# Side chains at a minibinder interface with a fungal enzyme

The target was a putative gamma-glutamylcyclotransferase from Onygenaceae: MENSTQIQKDTQRGPERQTAPSSAKFPALLFVYGSLMDTDVIQAVLRIPKPPPLRSAVLSDYKMKMWRIYPTLIPHEGTQVTGKVFMVDDIDQFQRLQKYETRAYSWTECEVELEDGTVARDCRVFIWAGDPDSADLRDGSFDLEVYQKEYKPALFGRV

The starting design was a 75-residue minibinder: HVETEEEREERLARMRDIRRILRILQRMLEMAERMLRIAQERGESERIVKKNEEEVMQIQKMMNHLTALLEILQN

The two are predicted to dock like this:
Amino acid sequence: MENSTQIQKDTQRGPERQTAPSSAKFPALLFVYGSLMDTDVIQAVLRIPKPPPLRSAVLSDYKMKMWRIYPTLIPHEGTQVTGKVFMVDDIDQFQRLQKYETRAYSWTECEVELEDGTVARDCRVFIWAGDPDSADLRDGSFDLEVYQKEYKPALFGRV
Amino acid sequence: HVETEEEREERLARMRDIRRILRILQRMLEMAERMLRIAQERGESERIVKKNEEEVMQIQKMMNHLTALLEILQN
């Protein structure tokens, strides 16, 4: 079976956009690998009063590319992406995440390996919605500490 | 931690900078959306239309990110 993200191919005129369909189950794990690894960003996007617990995880068979300063994923057999997972409680939260990522990303189901070796099988991830070979994607990586120190305005003492 | 006056002034200055950048991005978004509509009305190739769509989405992503950062600074 082909990867479900191929449904969002650029080659079709007026293609279907992925949405969080009404049949999608919640709560659901989400694997994140960019600015959403910052709990302040998660709280702002989801408009929740407390940060959700984050767990370190590894996603296989994807490769990170950069769309300007933003990381994205393309399918790539044999490579891994390190990131984090957290629980998304309901469709409203998921739709806010979809809006935050824009139509440049689509979501698919995935499996991730947690630090304790456990495999989470019903995880979701946002990946590049366009052509994996797009000239707009460049080599690069995302570093959370660099993001937090250099790109995130952290002037208010949130400890 | 209690915010010092210096920290408060820097926070407010950063918020003003982000709002200024968002206003610039809003104007860029409006232009990019106009270019996309023109390409669609002229029946340009699928490649050209998709390139314009990607430009709109890139600007939207930048604005969404800065809006989230602004909300962090306000709260």
């Amino acid at each position: 079976m082909e990867n479900s993200t191929q449904i969002q191919k650029d080659t079709q005129r007026g293609p279907e956009r992925q949405t969080a369909p009404s049949s999608a189950k919640f709560p659901a794990l989400l694997f994140v690998y960019g600015s959403l690894m910052d709990t302040d960003v998660i709280q702002a996007v989801l408009r929740i009063p407390k940060p959700p617990p984050l767990r370190s995880a590894v996603l296989s068979d994807y490769k990170m590319k950069m769309w300007r300063i933003y990381p994205t994923l393309i399918p790539h057999e044999g490579t891994q992406v390190t990131g984090k997972v957290f629980m998304v409680d309901d469709i409203d939260q998921f739709q806010r995440l979809q809006k935050y990522e824009t139509r440049a990303y689509s979501w698919t189901e995935c499996e991730v390996e947690l630090e304790d070796g456990t495999v989470a099988r019903d995880c979701r991830v946002f990946i590049w919605a366009g052509d994996p070979d797009s000239a707009d994607l460049r080599d690069g990586s995302f570093d959370l500490e660099v993001y937090q120190k250099e790109y995130k305005p952290a002037l208010f003492g949130r400890v | 931690h209690v915010e010092t006056e210096e920290e408060r002034e820097e926070r407010l200055a950063r918020m003003r900078d982000i709002r200024r950048i968002l206003r610039i991005l809003q104007r860029m978004l409006e232009m990019a959306e106009r270019m996309l509509r023109i390409a669609q009305e002229r029946g340009e190739s699928e490649r050209i239309v998709k390139k314009n769509e990607e430009e709109v989405m890139q600007i939207q992503k930048m604005m969404n990110h800065l809006t989230a950062l602004l909300e962090i600074l306000q709260n």

The site included the target's strand residues W67, Y70 and W128, loop residues such as R68, R103 and D136, and helical surfaces around V41, Y100, Y147 and L155. The binder met it mainly through helix 2. All structures and binding outcomes here were computed, not measured. Each candidate was made from, and compared with, the best design so far, called the baseline.

## The later turns of helix 2

From what the model said, N to H at position 64 likely diminished binding. The binder's N64 had rested against target Y100 and hydrogen-bonded to the target backbone at K99 and Y100. With histidine, the complex could not be modelled reliably. A compact amide may have suited that backbone better than a ring.

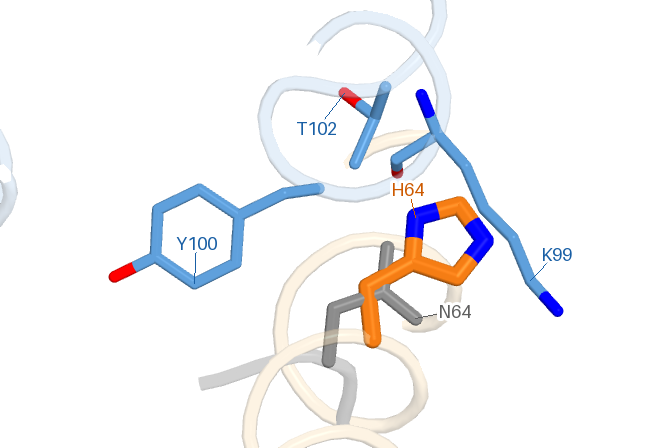
N to H at position 64 near target K99, Y100 and T102, with the old side chain gray, the new one orange and target residues blue. Dashes in these pictures mark polar contacts in a single prediction; only those that persist from model to model count as bonds in the text.

The predicted effect of E to F at position 10 with I to H at position 72 was negative. On the binder, E10 in helix 1 had lacked a steady partner, while I72 had lain against target D40 and V41. No dependable binding arrangement emerged, and neither replacement could be blamed alone.

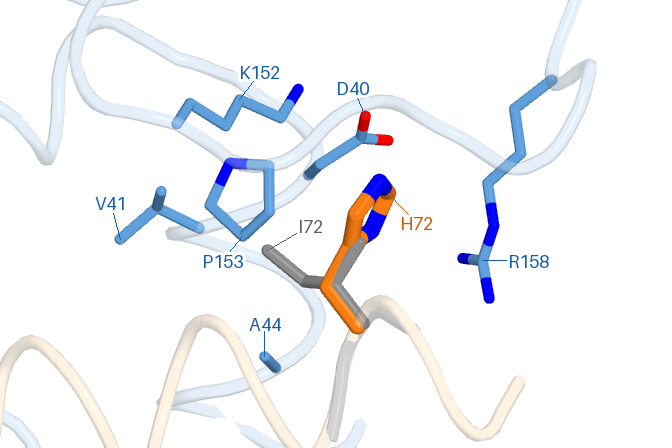
I to H at position 72, laid onto the baseline's pose, with target D40, V41 and A44.

Once A to W at position 68 was introduced, binding was expected to decrease. The binder's alanine had only grazed target A44, V45 and Y100. Tryptophan may have been too bulky for that space, although the candidate's placement was too uncertain to confirm this.

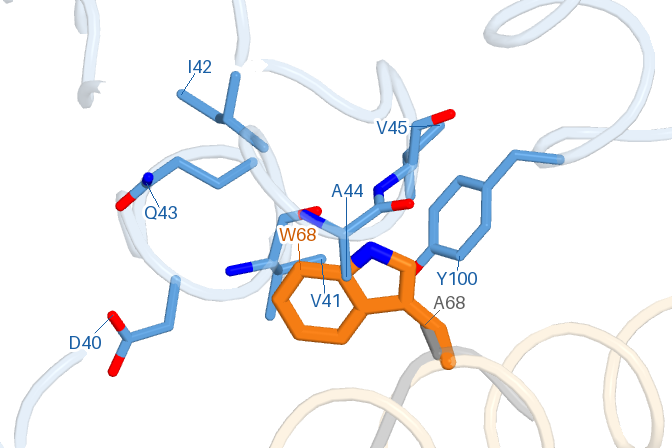
A to W at position 68, laid onto the baseline's pose, with target A44, V45 and Y100.

## Facing target W67, R68 and Y70

Predicted binding with Q to Y at position 58 improved greatly. In helix 2, the glutamine had contacted target W67 and R68, hydrogen-bonding to the latter. Tyrosine gave up that bond, kept both contacts and added target Y70 as the binder shifted. Its broad ring plausibly suited this aromatic patch, and the candidate became the baseline.

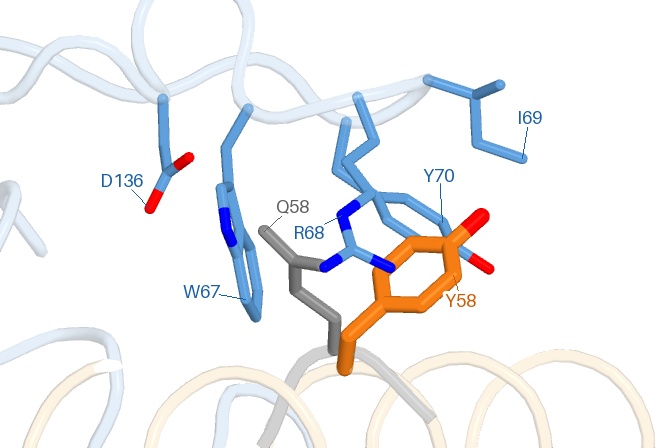
Q to Y at position 58, with target W67, R68 and Y70.

With Y to E at position 58 and I to N at position 72, affinity was predicted to fall sharply. The replacements removed the ring beside target W67 and Y70 and the hydrophobic side chain beside target V41. Either loss could have mattered, but no trustworthy complex was available to inspect.

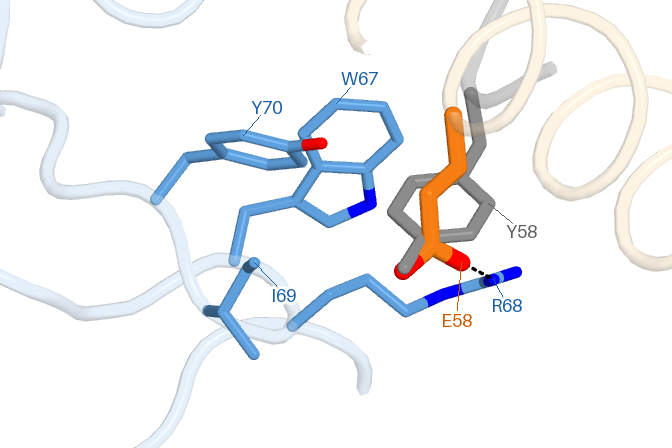
Y to E at position 58, with target W67, R68 and Y70.

According to the model, R to V at position 14 with Y to A at position 58 likely diminished binding severely. In helix 1, valine retained arginine's contact with target F156. Alanine still touched target W67 and R68, but the binder moved, and its positions 58, 62 and 65 all lost target Y70. That suggested a role for the missing ring, without isolating it.

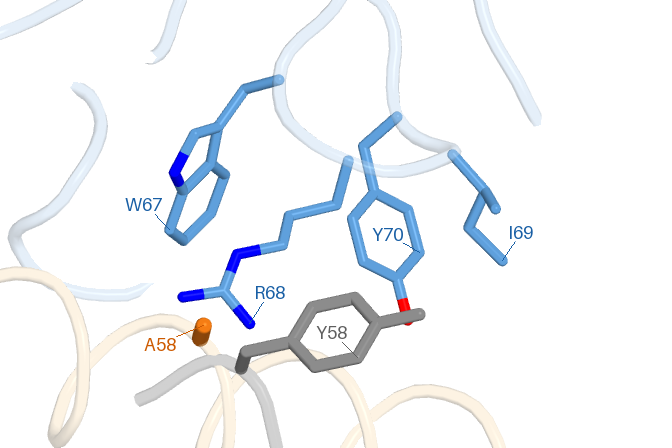
Y to A at position 58, with target W67, R68 and Y70.

The computed effect of Y to L at position 58 was negative. Leucine reached the same target residues as tyrosine, but the salt bridge from binder E55 to target R68 disappeared. Hydrophobicity alone apparently did not substitute for tyrosine's shape and chemistry.

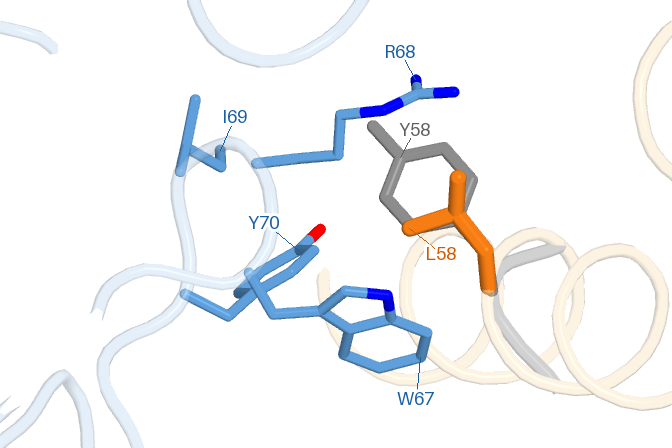
Y to L at position 58, with target W67, R68 and Y70.

## Near the binder's two ends

Once I to F at position 72 was introduced, binding was expected to stay about level. Near the end of helix 2, phenylalanine kept isoleucine's contact with target D40 but lost target V41. The larger side chain seemed tolerated, and the baseline kept isoleucine.

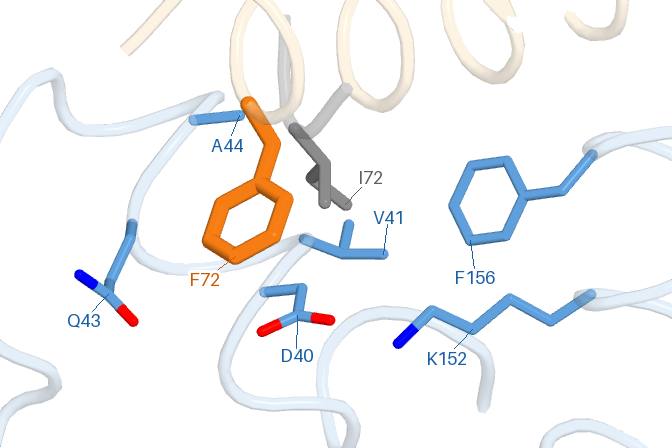
I to F at position 72, with target D40, V41 and A44.

Modelled binding with I to L at position 72 worsened. Leucine stayed against target D40 and exchanged target V41 for A44, while binder E71 gained a salt bridge to target R47. Since phenylalanine had also lost V41, these contacts did not explain the decline.

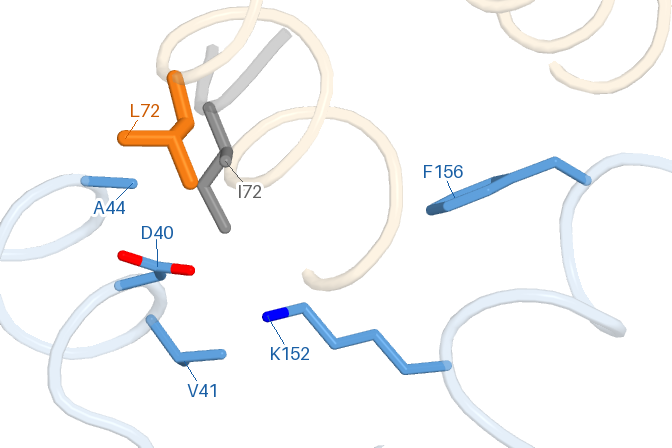
I to L at position 72, with target D40, V41 and A44.

For a binder carrying L to V at position 66 and A to T at position 68, affinity was predicted to fall steeply. Valine lost leucine's faint contact with target L155, although binder I18 picked up that residue. Threonine settled against target Y100, which alanine had only brushed. Both new side chains branch at the beta carbon, which may have strained helix 2, but their effects were not separated.

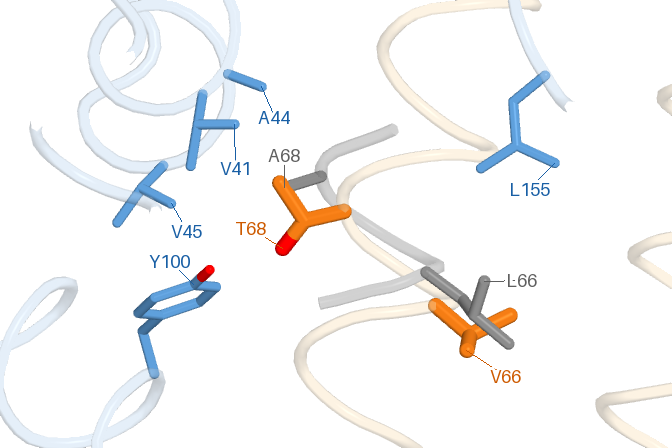
A to T at position 68 and L to V at position 66, with target A44, V45, Y100 and L155.

From what the model said, R to K at position 8 likely had little or no effect on binding. Neither side chain engaged the target steadily from this part of helix 1, and the charge was conserved. Arginine stayed.

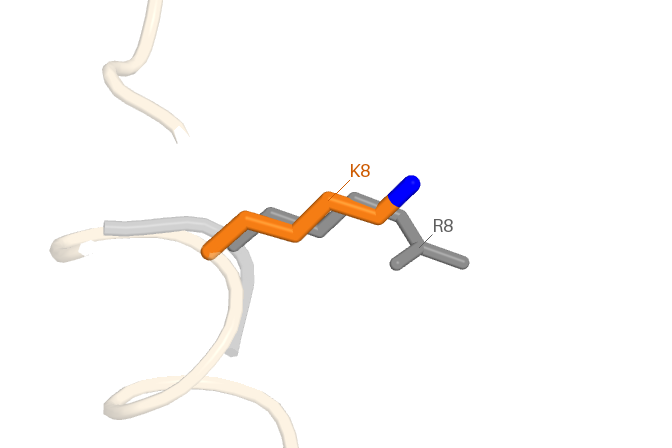
R to K at position 8, with no target residue close enough to draw.

## Around target W67 and the neighboring loops

The predicted effect of K to Y at position 61 was neutral. The helix 2 lysine had lain against target W67, Y70, E101 and T102, forming a salt bridge with E101. Tyrosine made a hydrogen bond there instead and additionally reached target Y100 and Y105. Broader packing may have offset the lost charge pair, and lysine was retained.

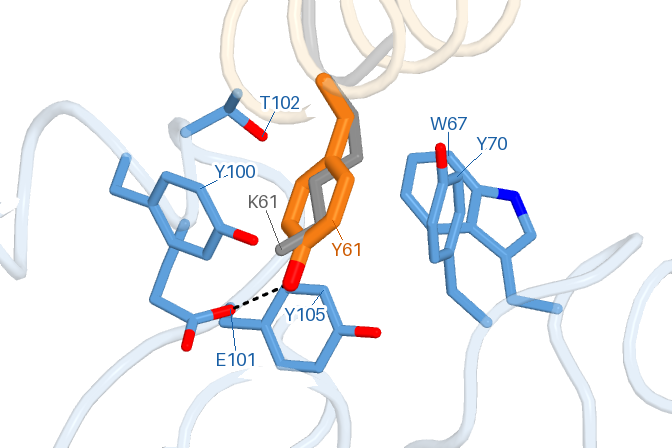
K to Y at position 61, with target W67, Y70, Y100, E101, T102 and Y105.

Once M to D at position 57 was introduced, binding was expected to remain about level. From helix 2, methionine had spanned target W67, R103 and A104, whereas aspartate met only R103, forming a salt bridge. This looked like the reverse trade, packing for charge, and it was not carried forward.

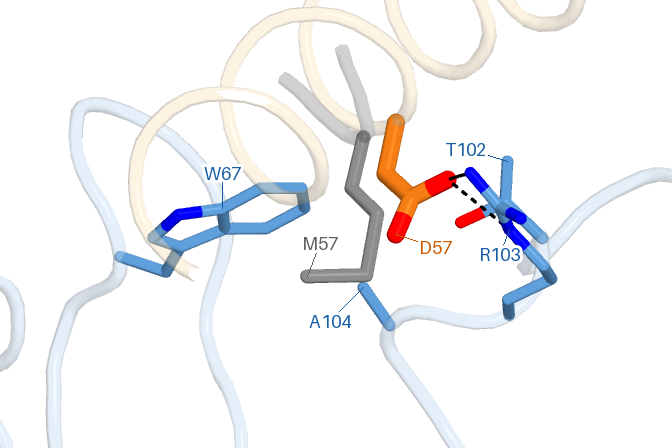
M to D at position 57, with target W67, R103 and A104.

Predicted binding with I to M at position 21 and E to L at position 54 improved. Position 21, in helix 1, had no steady target contact before or after. In helix 2, E54 had placed a negative charge near target D136, whereas leucine nestled against target W67, W128 and D136. Relief of repulsion and added packing offered a plausible explanation, although neither replacement was tested alone. Both entered the baseline.

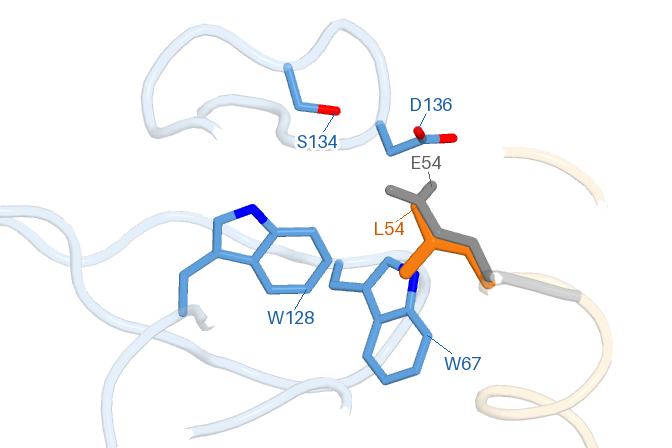
E to L at position 54, with target W67, W128 and D136.

## From target Y70 toward Y147 and L155

With Y to D at position 58 and H to S at position 65, affinity was predicted to fall markedly. Aspartate kept tyrosine's neighbors, adding a salt bridge to target R68 and hydrogen bonds to target Y70. Serine lost histidine's packing and hydrogen bond with target Y147, and only skimmed target Y100 and Y151. Binder M57 and K61 both left target W67, and K61 traded packing against target E101 for Y105. The new polar contacts evidently did not compensate, though each replacement's share was unknown.

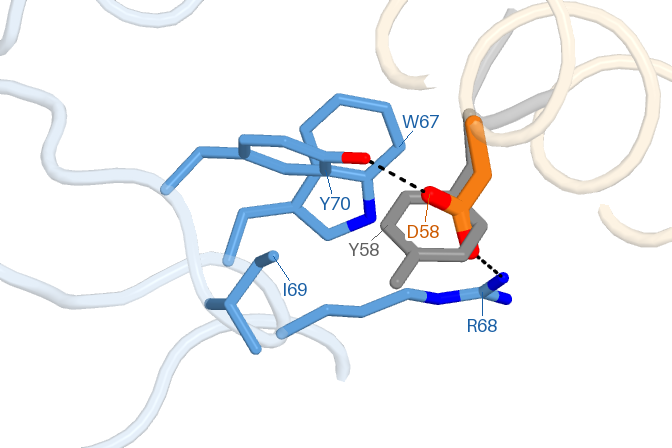
Y to D at position 58, with target W67, R68 and Y70.

According to the model, M to Q at position 62 likely left binding about unchanged. Both side chains reached target Y70 from helix 2, perhaps because of their similar length. Binder L69 also gained contact with target F156, but the baseline kept methionine.

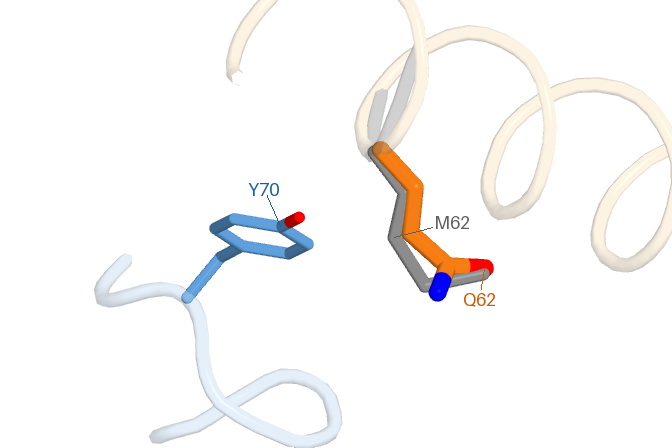
M to Q at position 62, with target Y70.

The computed effect of L to Y at position 69 was negative. The helix 2 leucine had sat against target L155, whereas tyrosine met target Y147 and Y151, and binder K61 lost its packing against target E101. The smaller aliphatic side chain probably fitted this surface better.

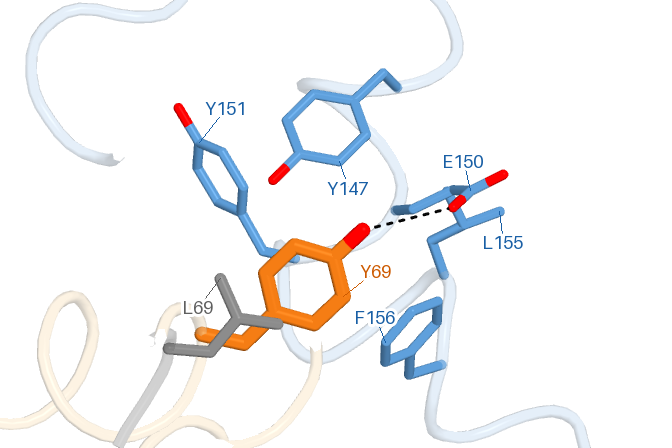
L to Y at position 69, with target Y147, Y151 and L155.

## The interface as a whole

The best design carried I to M at position 21, E to L at position 54 and Q to Y at position 58, and was predicted to bind far better than the start, with a confidently modelled interface: HVETEEEREERLARMRDIRRMLRILQRMLEMAERMLRIAQERGESERIVKKNELEVMYIQKMMNHLTALLEILQN

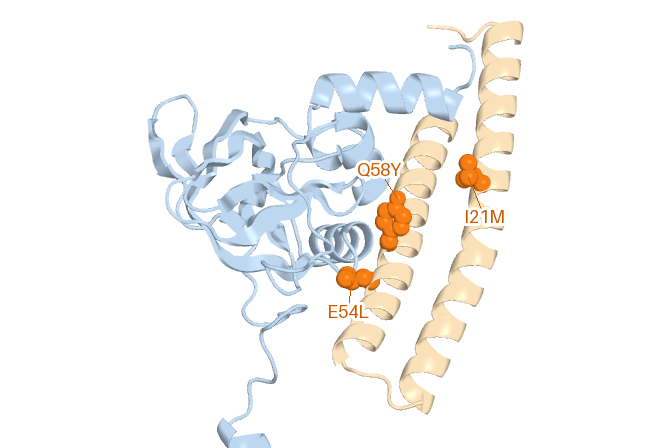
The whole final complex, with the target pale blue, the binder pale orange and the side chains that differ from the start as orange spheres.

The predictions favored a helix that covered the target's aromatic strand residues. The clearest preference was tyrosine at binder position 58, against target W67, R68 and Y70. Leucine did worse there, as did every paired candidate with a small or acidic residue at that position. Leucine at binder position 54 appeared preferable to an acid beside target D136, though it was only tested alongside M21.

Farther along the binder, the predictions favored keeping the N64 amide against the target backbone, a small A68, an aliphatic L69, and isoleucine or phenylalanine rather than leucine at 72. Paired replacements gave weaker support for keeping L66 and the hydrogen-bonding ring of H65. Binder positions 57, 61 and 62 each accepted a different chemistry. The changes to avoid were added bulk at 64, 68 or 69 and removal of the ring at 58, even when new contacts appeared in exchange.